The target was a nickel transporter from Rhodobacterales.

Target sequence: MINWAQLKQLEEDLGPGDTADVISLFLTEVEEAIQELYAIPPDDGPKIAATLHFLKGCASNLGFEAFADNCARGEKQAENGQVADVSVAVVDQIYRGSKLLLLKEFTANLSAEC

Starting nanobody, numbered sequentially along its chain: EVQLVESGGGLVQPGGSLTLSCAASGFTISDYGMAWYRQAPGKKRELVAYIKSPNRILYMDSVKGRFTISRDNAKNSVYLQMNSLRAEDTAVYYCAKAEPNEMGIFEREYDYWGQGTLVTVSS

This is the structural model for those sequences.
Amino acid sequence: MINWAQLKQLEEDLGPGDTADVISLFLTEVEEAIQELYAIPPDDGPKIAATLHFLKGCASNLGFEAFADNCARGEKQAENGQVADVSVAVVDQIYRGSKLLLLKEFTANLSAEC
Amino acid sequence: EVQLVESGGGLVQPGGSLTLSCAASGFTISDYGMAWYRQAPGKKRELVAYIKSPNRILYMDSVKGRFTISRDNAKNSVYLQMNSLRAEDTAVYYCAKAEPNEMGIFEREYDYWGQGTLVTVSS
């Protein structure tokens, strides 16, 4: 599920070309953070939580509501010492689904070209 | 104790060049997103250029090809090289530091701002 109102607000603030560049930068940063998340030792709860916090912020700005909710839940679990309940594979899967939906519907919902 | 101090602003003719500097203290610039914003008279403050890491740089379309953002980790400083200046580049330019663990694209994600340096592009 994409919050297109969030992305339309971004487009109104920046213009179409700048919006596409910002979205591309967020996608790059999210993908790098997910790779980092795979590499974090499972006993490093604080780093897992910080990485999920970053991902949650990126997800919210992209309008990736399901991804943001999953990251928020995982962040809270990591903060509470429940790092075993955080599935990086599920985080990655939800992100990939959100990215595909964004790219599939981008032209129909925004003026920018990505 | 976090401080950002901009310098290098001034009066310049159209087509001219200026280099803005932002000296940072109280934190390590390589750990955060850093940006230059500008505010022209009567307008909202707008993003100009952004740097997160050596390979993560963004320029707004209005300055692409004319401005270059860079950083020098040894001097803990961020720079904005401005070439081919136009009258519409006239503004107060602000250096900004993103909050911890924030990307730093949106104005609300910045926790510290410099006092600004004025750039005037006029004949």

All structures and binding outcomes described here were computed, not measured.

## Trial 1: positions 56 and 101

With Arg56Thr and Asn101Gly in the binder, affinity was predicted to increase, and this variant became the running best. In CDR2, Arg56 had lain against the target's Leu25, Thr28 and Glu29, forming salt bridges with Glu29 and Glu32. Threonine kept the Leu25 and Glu29 contacts and hydrogen-bonded to Glu29, so those bridges appeared dispensable. In CDR3, residue 101 only grazed the target before and after. Neither mutation could be credited alone.

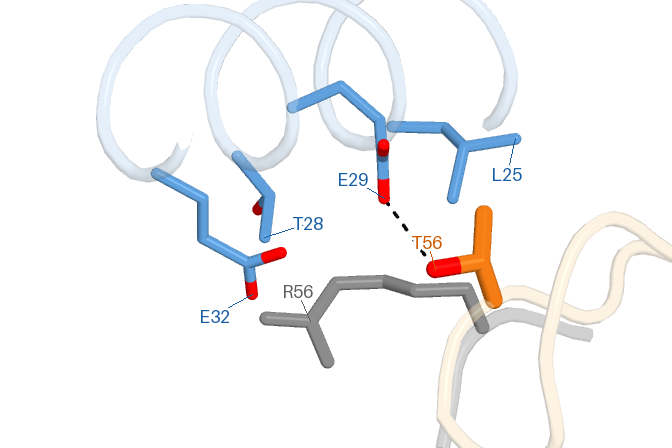
Arg56Thr beside target Leu25, Thr28, Glu29 and Glu32, with the old side chain gray, the new one orange and target residues blue. Dashes in these pictures mark polar contacts in a single prediction; the text follows the consensus of the predictions, so the two can differ.

## Trial 2: positions 101 and 105

For the binder carrying Gly101Asn and Ile105Phe, modelled association was disfavored relative to the running best. Asn101 met target His53, and Phe105 added target Leu25 to isoleucine's contacts with Val22 and Phe26. Binder Met103 reached target Cys58, but Tyr50 lost target Leu25 and Phe106 lost target Phe26, suggesting that the new ring displaced its neighbors.

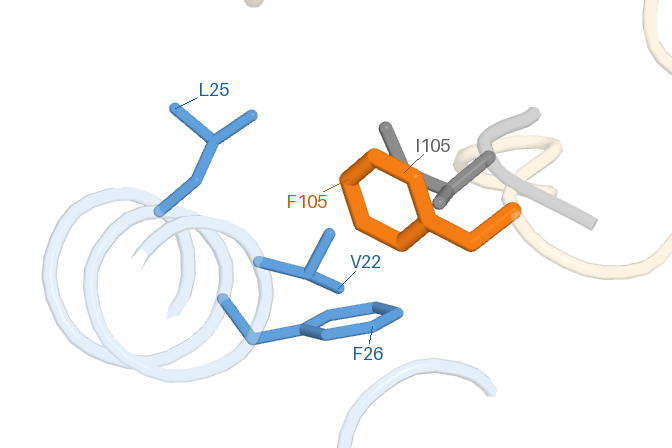
Ile105Phe beside target Val22, Leu25 and Phe26.

## Trial 3: positions 52 and 56

The Lys52Val and Thr56Ser variant, set against the running best, was a much weaker predicted binder. It could not be placed reliably on the target. Lys52 in CDR2 had touched target Phe54 and formed a salt bridge with Glu29, a charge pairing that valine could not supply.

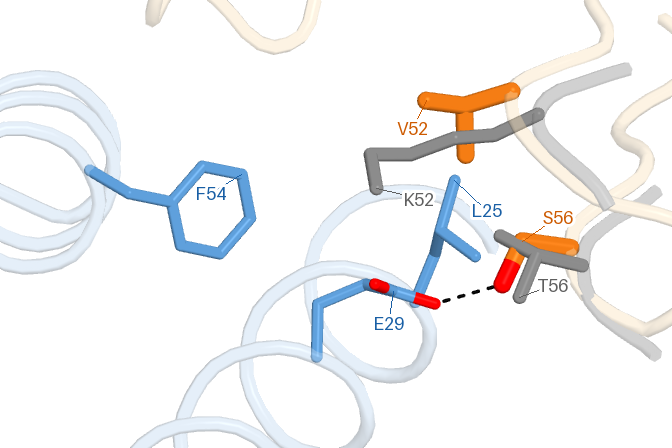
Thr56Ser and Lys52Val with target Leu25, Glu29 and Phe54.

## Trial 4: positions 56 and 106

Computed binding after Thr56Ile and Phe106Ala was far weaker, and the bound arrangement was uncertain. Isoleucine lacked threonine's hydroxyl for bonding to target Glu29, while alanine removed a CDR3 ring that had rested against target Leu10, Phe26 and Asn61. Either loss might have mattered.

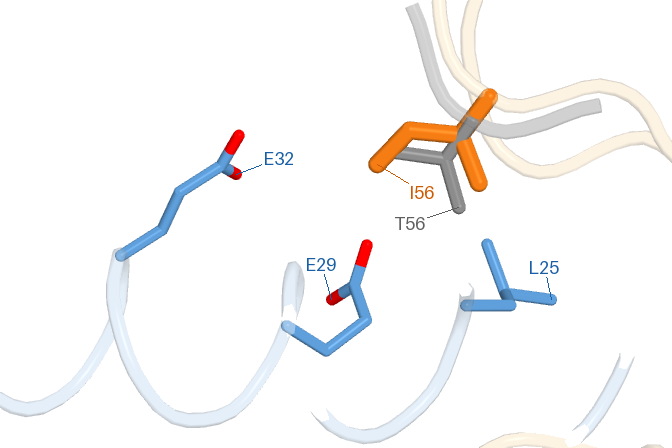
Thr56Ile near target Leu25, Glu29 and Glu32.

## Trial 5: positions 50 and 103

As a result of Tyr50Met and Met103Arg, much predicted affinity was lost. No dependable complex emerged. Tyr50 in CDR2 had leaned on target Leu25, and Met103 in CDR3 had nestled among target Leu25, Phe26, Glu29 and Phe54. That mostly nonpolar patch probably suited a charged arginine poorly, despite the glutamate.

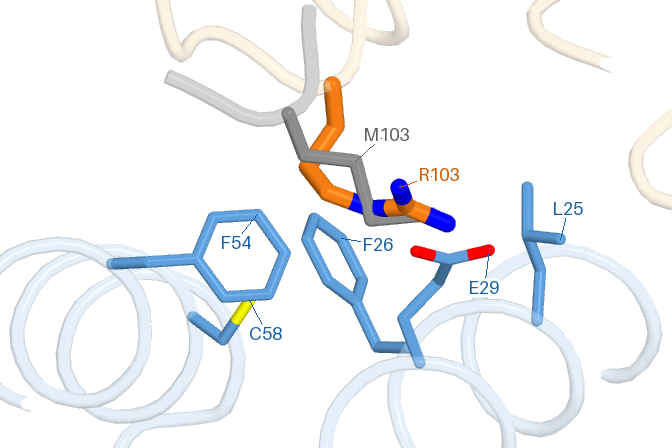
Met103Arg with target Leu25, Phe26, Glu29, Phe54 and Cys58.

## Trial 6: positions 52 and 100

With Lys52Phe and Pro100Lys, affinity was expected to fall sharply. Phe52 still touched target Glu29 and Phe54, but the salt bridge was gone, suggesting that packing could not replace the charge. Residue 100 had no consistent target contact in either form, although removing proline could have loosened CDR3.

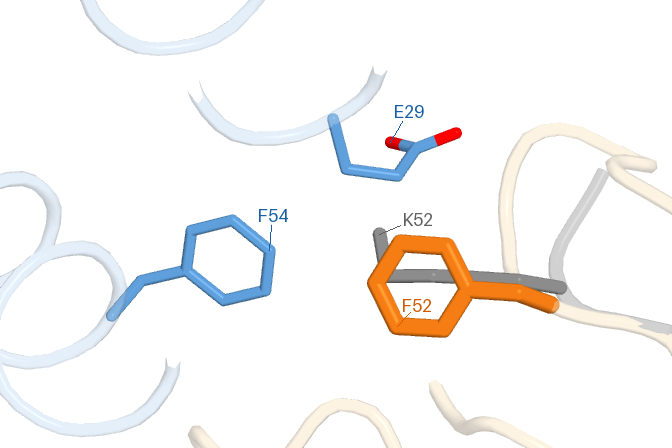
Lys52Phe beside target Glu29 and Phe54.

## Trial 7: positions 103 and 106

For the binder carrying Met103Trp and Phe106Met, predicted association was strongly disfavored, with no trustworthy placement. Both original side chains had contacted target Phe26. The replacements were also hydrophobic, so shape may have mattered: a rigid indole might not fit where flexible methionine had.

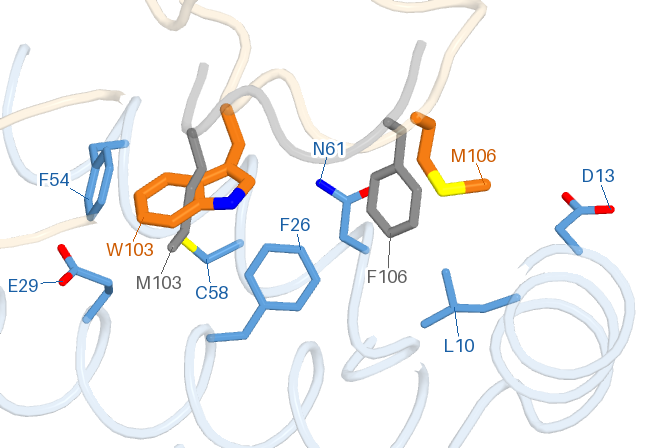
Met103Trp and Phe106Met with target Leu10, Asp13, Phe26, Glu29, Phe54, Cys58 and Asn61.

## Trial 8: positions 50 and 101

The Tyr50Gln and Gly101Phe variant was modelled as a far weaker binder than the running best, and its contacts could not be established. Glutamine removed the ring that had met target Leu25. Phenylalanine added bulk where glycine had just brushed target His53 and Phe54, perhaps crowding the loop.

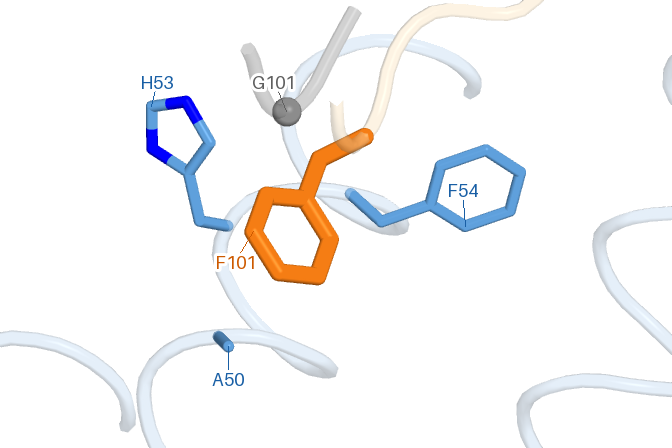
Gly101Phe near target Ala50, His53 and Phe54.

## Trial 9: positions 58 and 103

Predicted binding after Leu58Ile and Met103Leu was much weaker, leaving no credible bound structure. Leu58 in CDR2 had sat against target Asp21 and Leu25, and Met103 had shared that Leu25 contact. Both mutations preserved nonpolar character but altered branching, hinting at a tight steric requirement in at least one place.

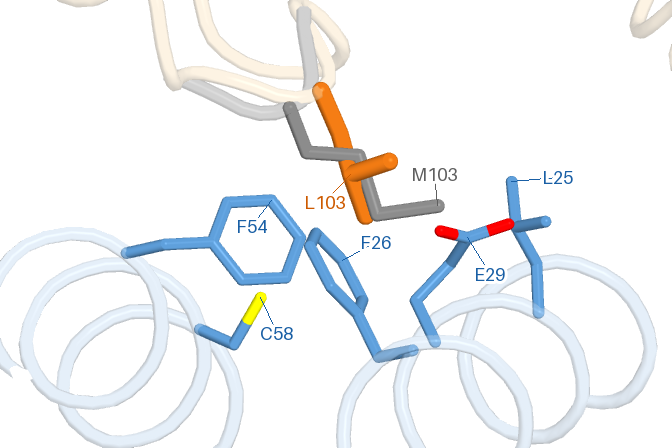
Met103Leu with target Leu25, Phe26, Glu29, Phe54 and Cys58.

## Trial 10: positions 108 and 110

As a result of Arg108Lys and Tyr110Ile, a great deal of predicted affinity was gained, and both CDR3 mutations joined the running best. Lysine kept arginine's hydrogen bond to target Asn61, and residue 110 made no lasting target contact before or after. Binder Ile105 newly reached target Leu25. The loop may have settled differently, but the contacts did not explain so large a gain.

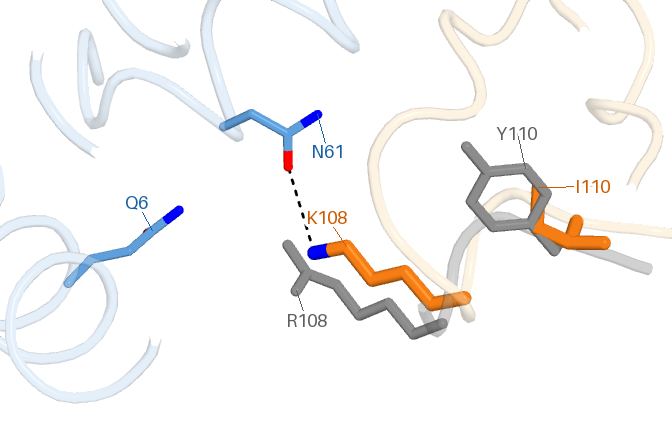
Arg108Lys and Tyr110Ile with target Gln6 and Asn61.

## Trial 11: positions 105 and 106

With Ile105Val and Phe106Arg, affinity was predicted to drop steeply. The shorter valine held target Phe26 but lost Leu25. Arg106 kept target Leu10, formed a salt bridge with Asp13 and hydrogen-bonded to Asn61, yet it left Phe26, and binder Lys108 lost its own bond to Asn61. The new polar contacts apparently did not repay these losses.

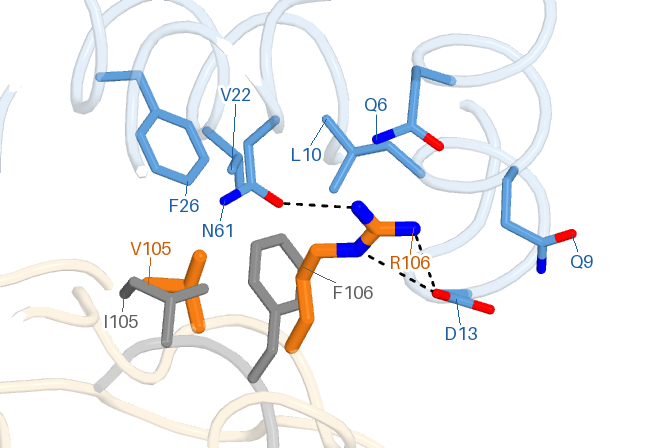
Phe106Arg and Ile105Val with target Gln6, Gln9, Leu10, Asp13, Val22, Phe26 and Asn61.

## Trial 12: positions 59 and 109

For the binder carrying Tyr59Asn and Glu109Gln, computed association was less favorable than for the running best. Tyr59 in CDR2 had skimmed target Asp18 and Asp21, whereas asparagine found no regular partner. Gln109 in CDR3 preserved the hydrogen bond to target Asn61, but Lys108 lost its own. Removing the neighboring negative charge may have shifted the lysine.

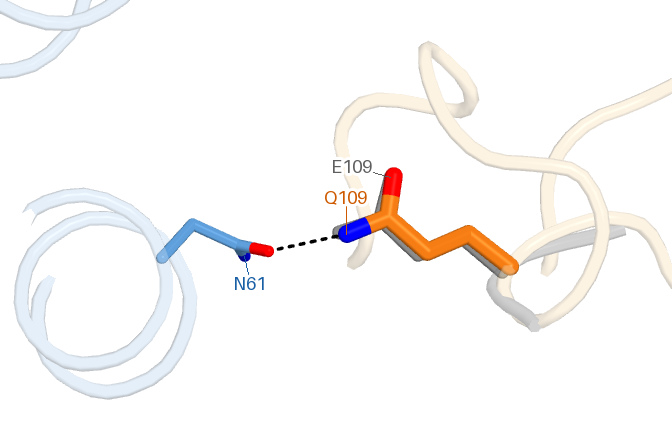
Glu109Gln beside target Asn61.

## Trial 13: positions 103 and 108

The Met103Trp and Lys108Ser variant, set against the running best, was a far poorer predicted binder, with no reliable orientation. Met103 had contacted target Leu25, Phe26, Glu29, Phe54 and Cys58, and tryptophan again seemed too bulky there. Serine may also have been too short to reach target Asn61 as lysine had.

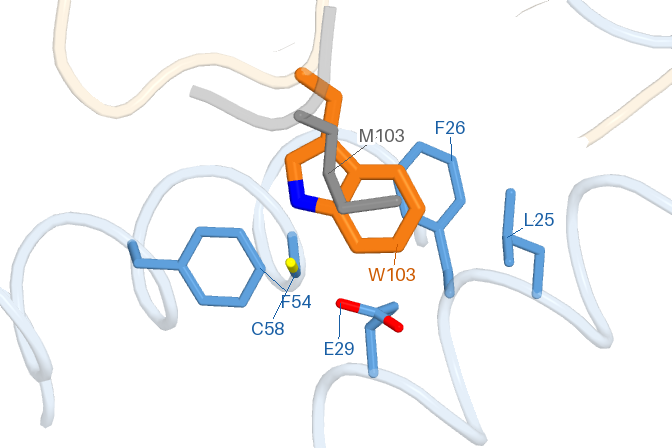
Met103Trp with target Leu25, Phe26, Glu29, Phe54 and Cys58.

## Trial 14: positions 101 and 105

Modelled binding after Gly101Ile and Ile105Asp was much weaker, and the complex was unresolved. Aspartate put a charge where isoleucine had covered target Leu25 and Phe26, probably a costly place to shed water. Replacing glycine near target His53 and Phe54 could also have strained the loop.

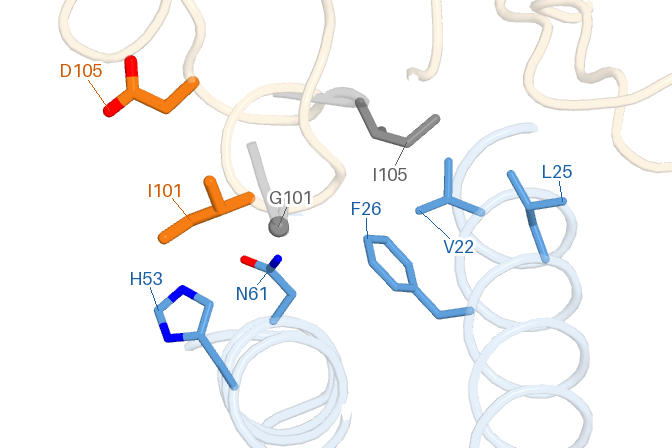
Gly101Ile and Ile105Asp, laid onto the earlier design's pose, with target Val22, Leu25, Phe26, His53 and Asn61.

## Trial 15: positions 105 and 106

As a result of Ile105Leu and Phe106Val, predicted affinity was gained, and both mutations were carried forward. Leucine retained the contacts with target Leu25 and Phe26. Valine left target Phe26 and only grazed Leu10 and Asn61, so the ring appeared unnecessary in this pairing. Elsewhere, framework Lys44 gained a salt bridge with target Asp13, and Leu58 reached target Val22. A small shift of the binder might have produced the benefit.

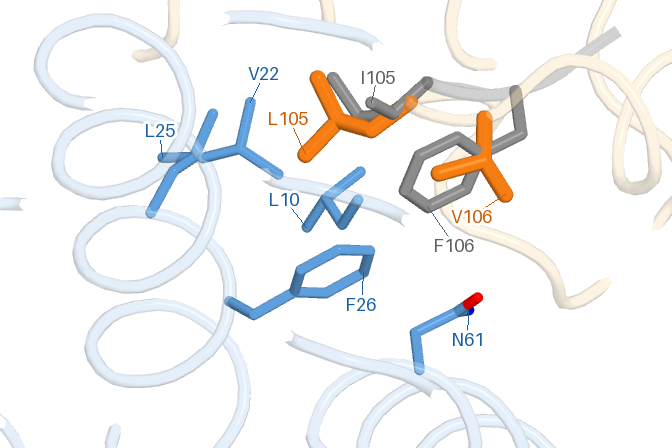
Ile105Leu and Phe106Val with target Leu10, Val22, Leu25, Phe26 and Asn61.

## Trial 16: positions 50 and 106

With Tyr50Phe and Val106Gln, affinity was expected to decrease greatly. Phe50 still met target Leu25, while Gln106 pressed against target Leu10 and Asp13 and hydrogen-bonded to Asn61. Binder Lys52 and Thr56 gained contacts with target Phe54 and Glu29, respectively. However, Lys44 lost its bridge to target Asp13, Leu58 left target Val22, and Glu102 lost its hydrogen bond to target His53. Those losses may have outweighed the gains.

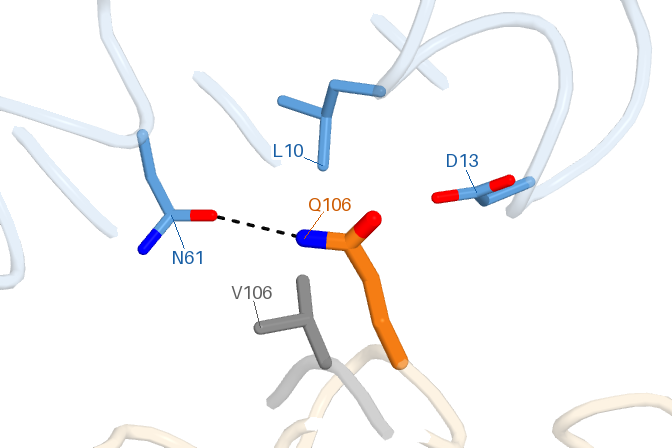
Val106Gln beside target Leu10, Asp13 and Asn61.

## Trial 17: positions 101 and 106

For the binder carrying Gly101Leu and Val106Asp, predicted association was heavily disfavored, and no convincing complex formed in the model. Leucine added bulk near target His53 and Phe54. Aspartate replaced a valine that had lightly touched target Leu10 and Asn61, and might have been repelled by nearby Asp13.

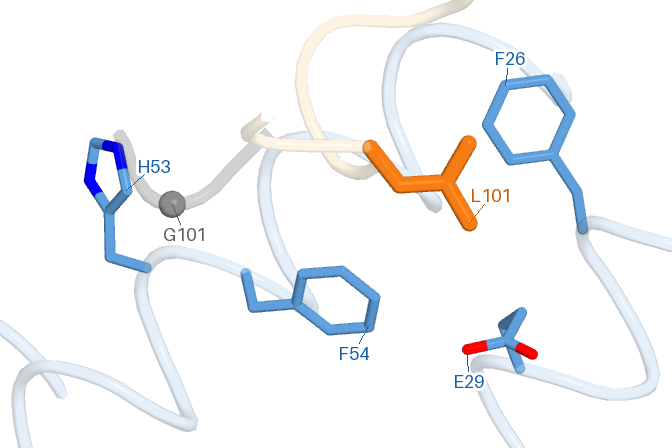
Gly101Leu, laid onto the earlier design's pose, with target Phe26, Glu29, His53 and Phe54.

## The resulting design

The best design came from trial 15 and carried Arg56Thr, Asn101Gly, Ile105Leu, Phe106Val, Arg108Lys and Tyr110Ile. Its interface was modelled with confidence, and its predicted binding was far stronger than the starting nanobody's.

Final sequence: EVQLVESGGGLVQPGGSLTLSCAASGFTISDYGMAWYRQAPGKKRELVAYIKSPNTILYMDSVKGRFTISRDNAKNSVYLQMNSLRAEDTAVYYCAKAEPGEMGLVEKEIDYWGQGTLVTVSS

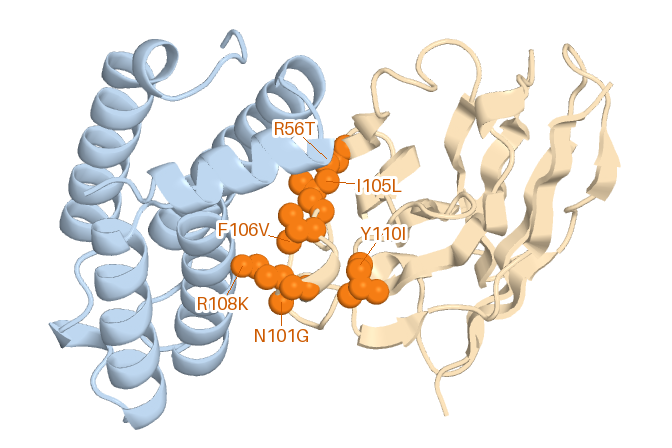
The whole final complex, with the target pale blue, the binder pale orange and side chains that differ from the start as orange spheres.

## What the target wanted

Mutations always came in pairs, so preferences at single positions remained inferences. The predictions favored aliphatic side chains over target Leu25 and Phe26, supplied by binder Met103 and Leu105, with Tyr50, Thr56 and Leu58 also covering Leu25. Around this core, binder Lys44, Lys52 and Lys64 paired with target Asp13, Glu29 and Asp21, respectively, while Glu102 and Glu109 hydrogen-bonded to target His53 and Asn61. The favored CDR3 also had glycine at 101, valine at 106 alongside Leu105, and Lys108 together with Ile110.

The predictions argued against replacing binder Met103 or Tyr50, removing the charge at 52, adding bulk at 101, placing aspartate or a ring at 105, and making 106 polar or charged. They favored preserving the nonpolar core and its surrounding bonds over adding contacts at one residue at the expense of others.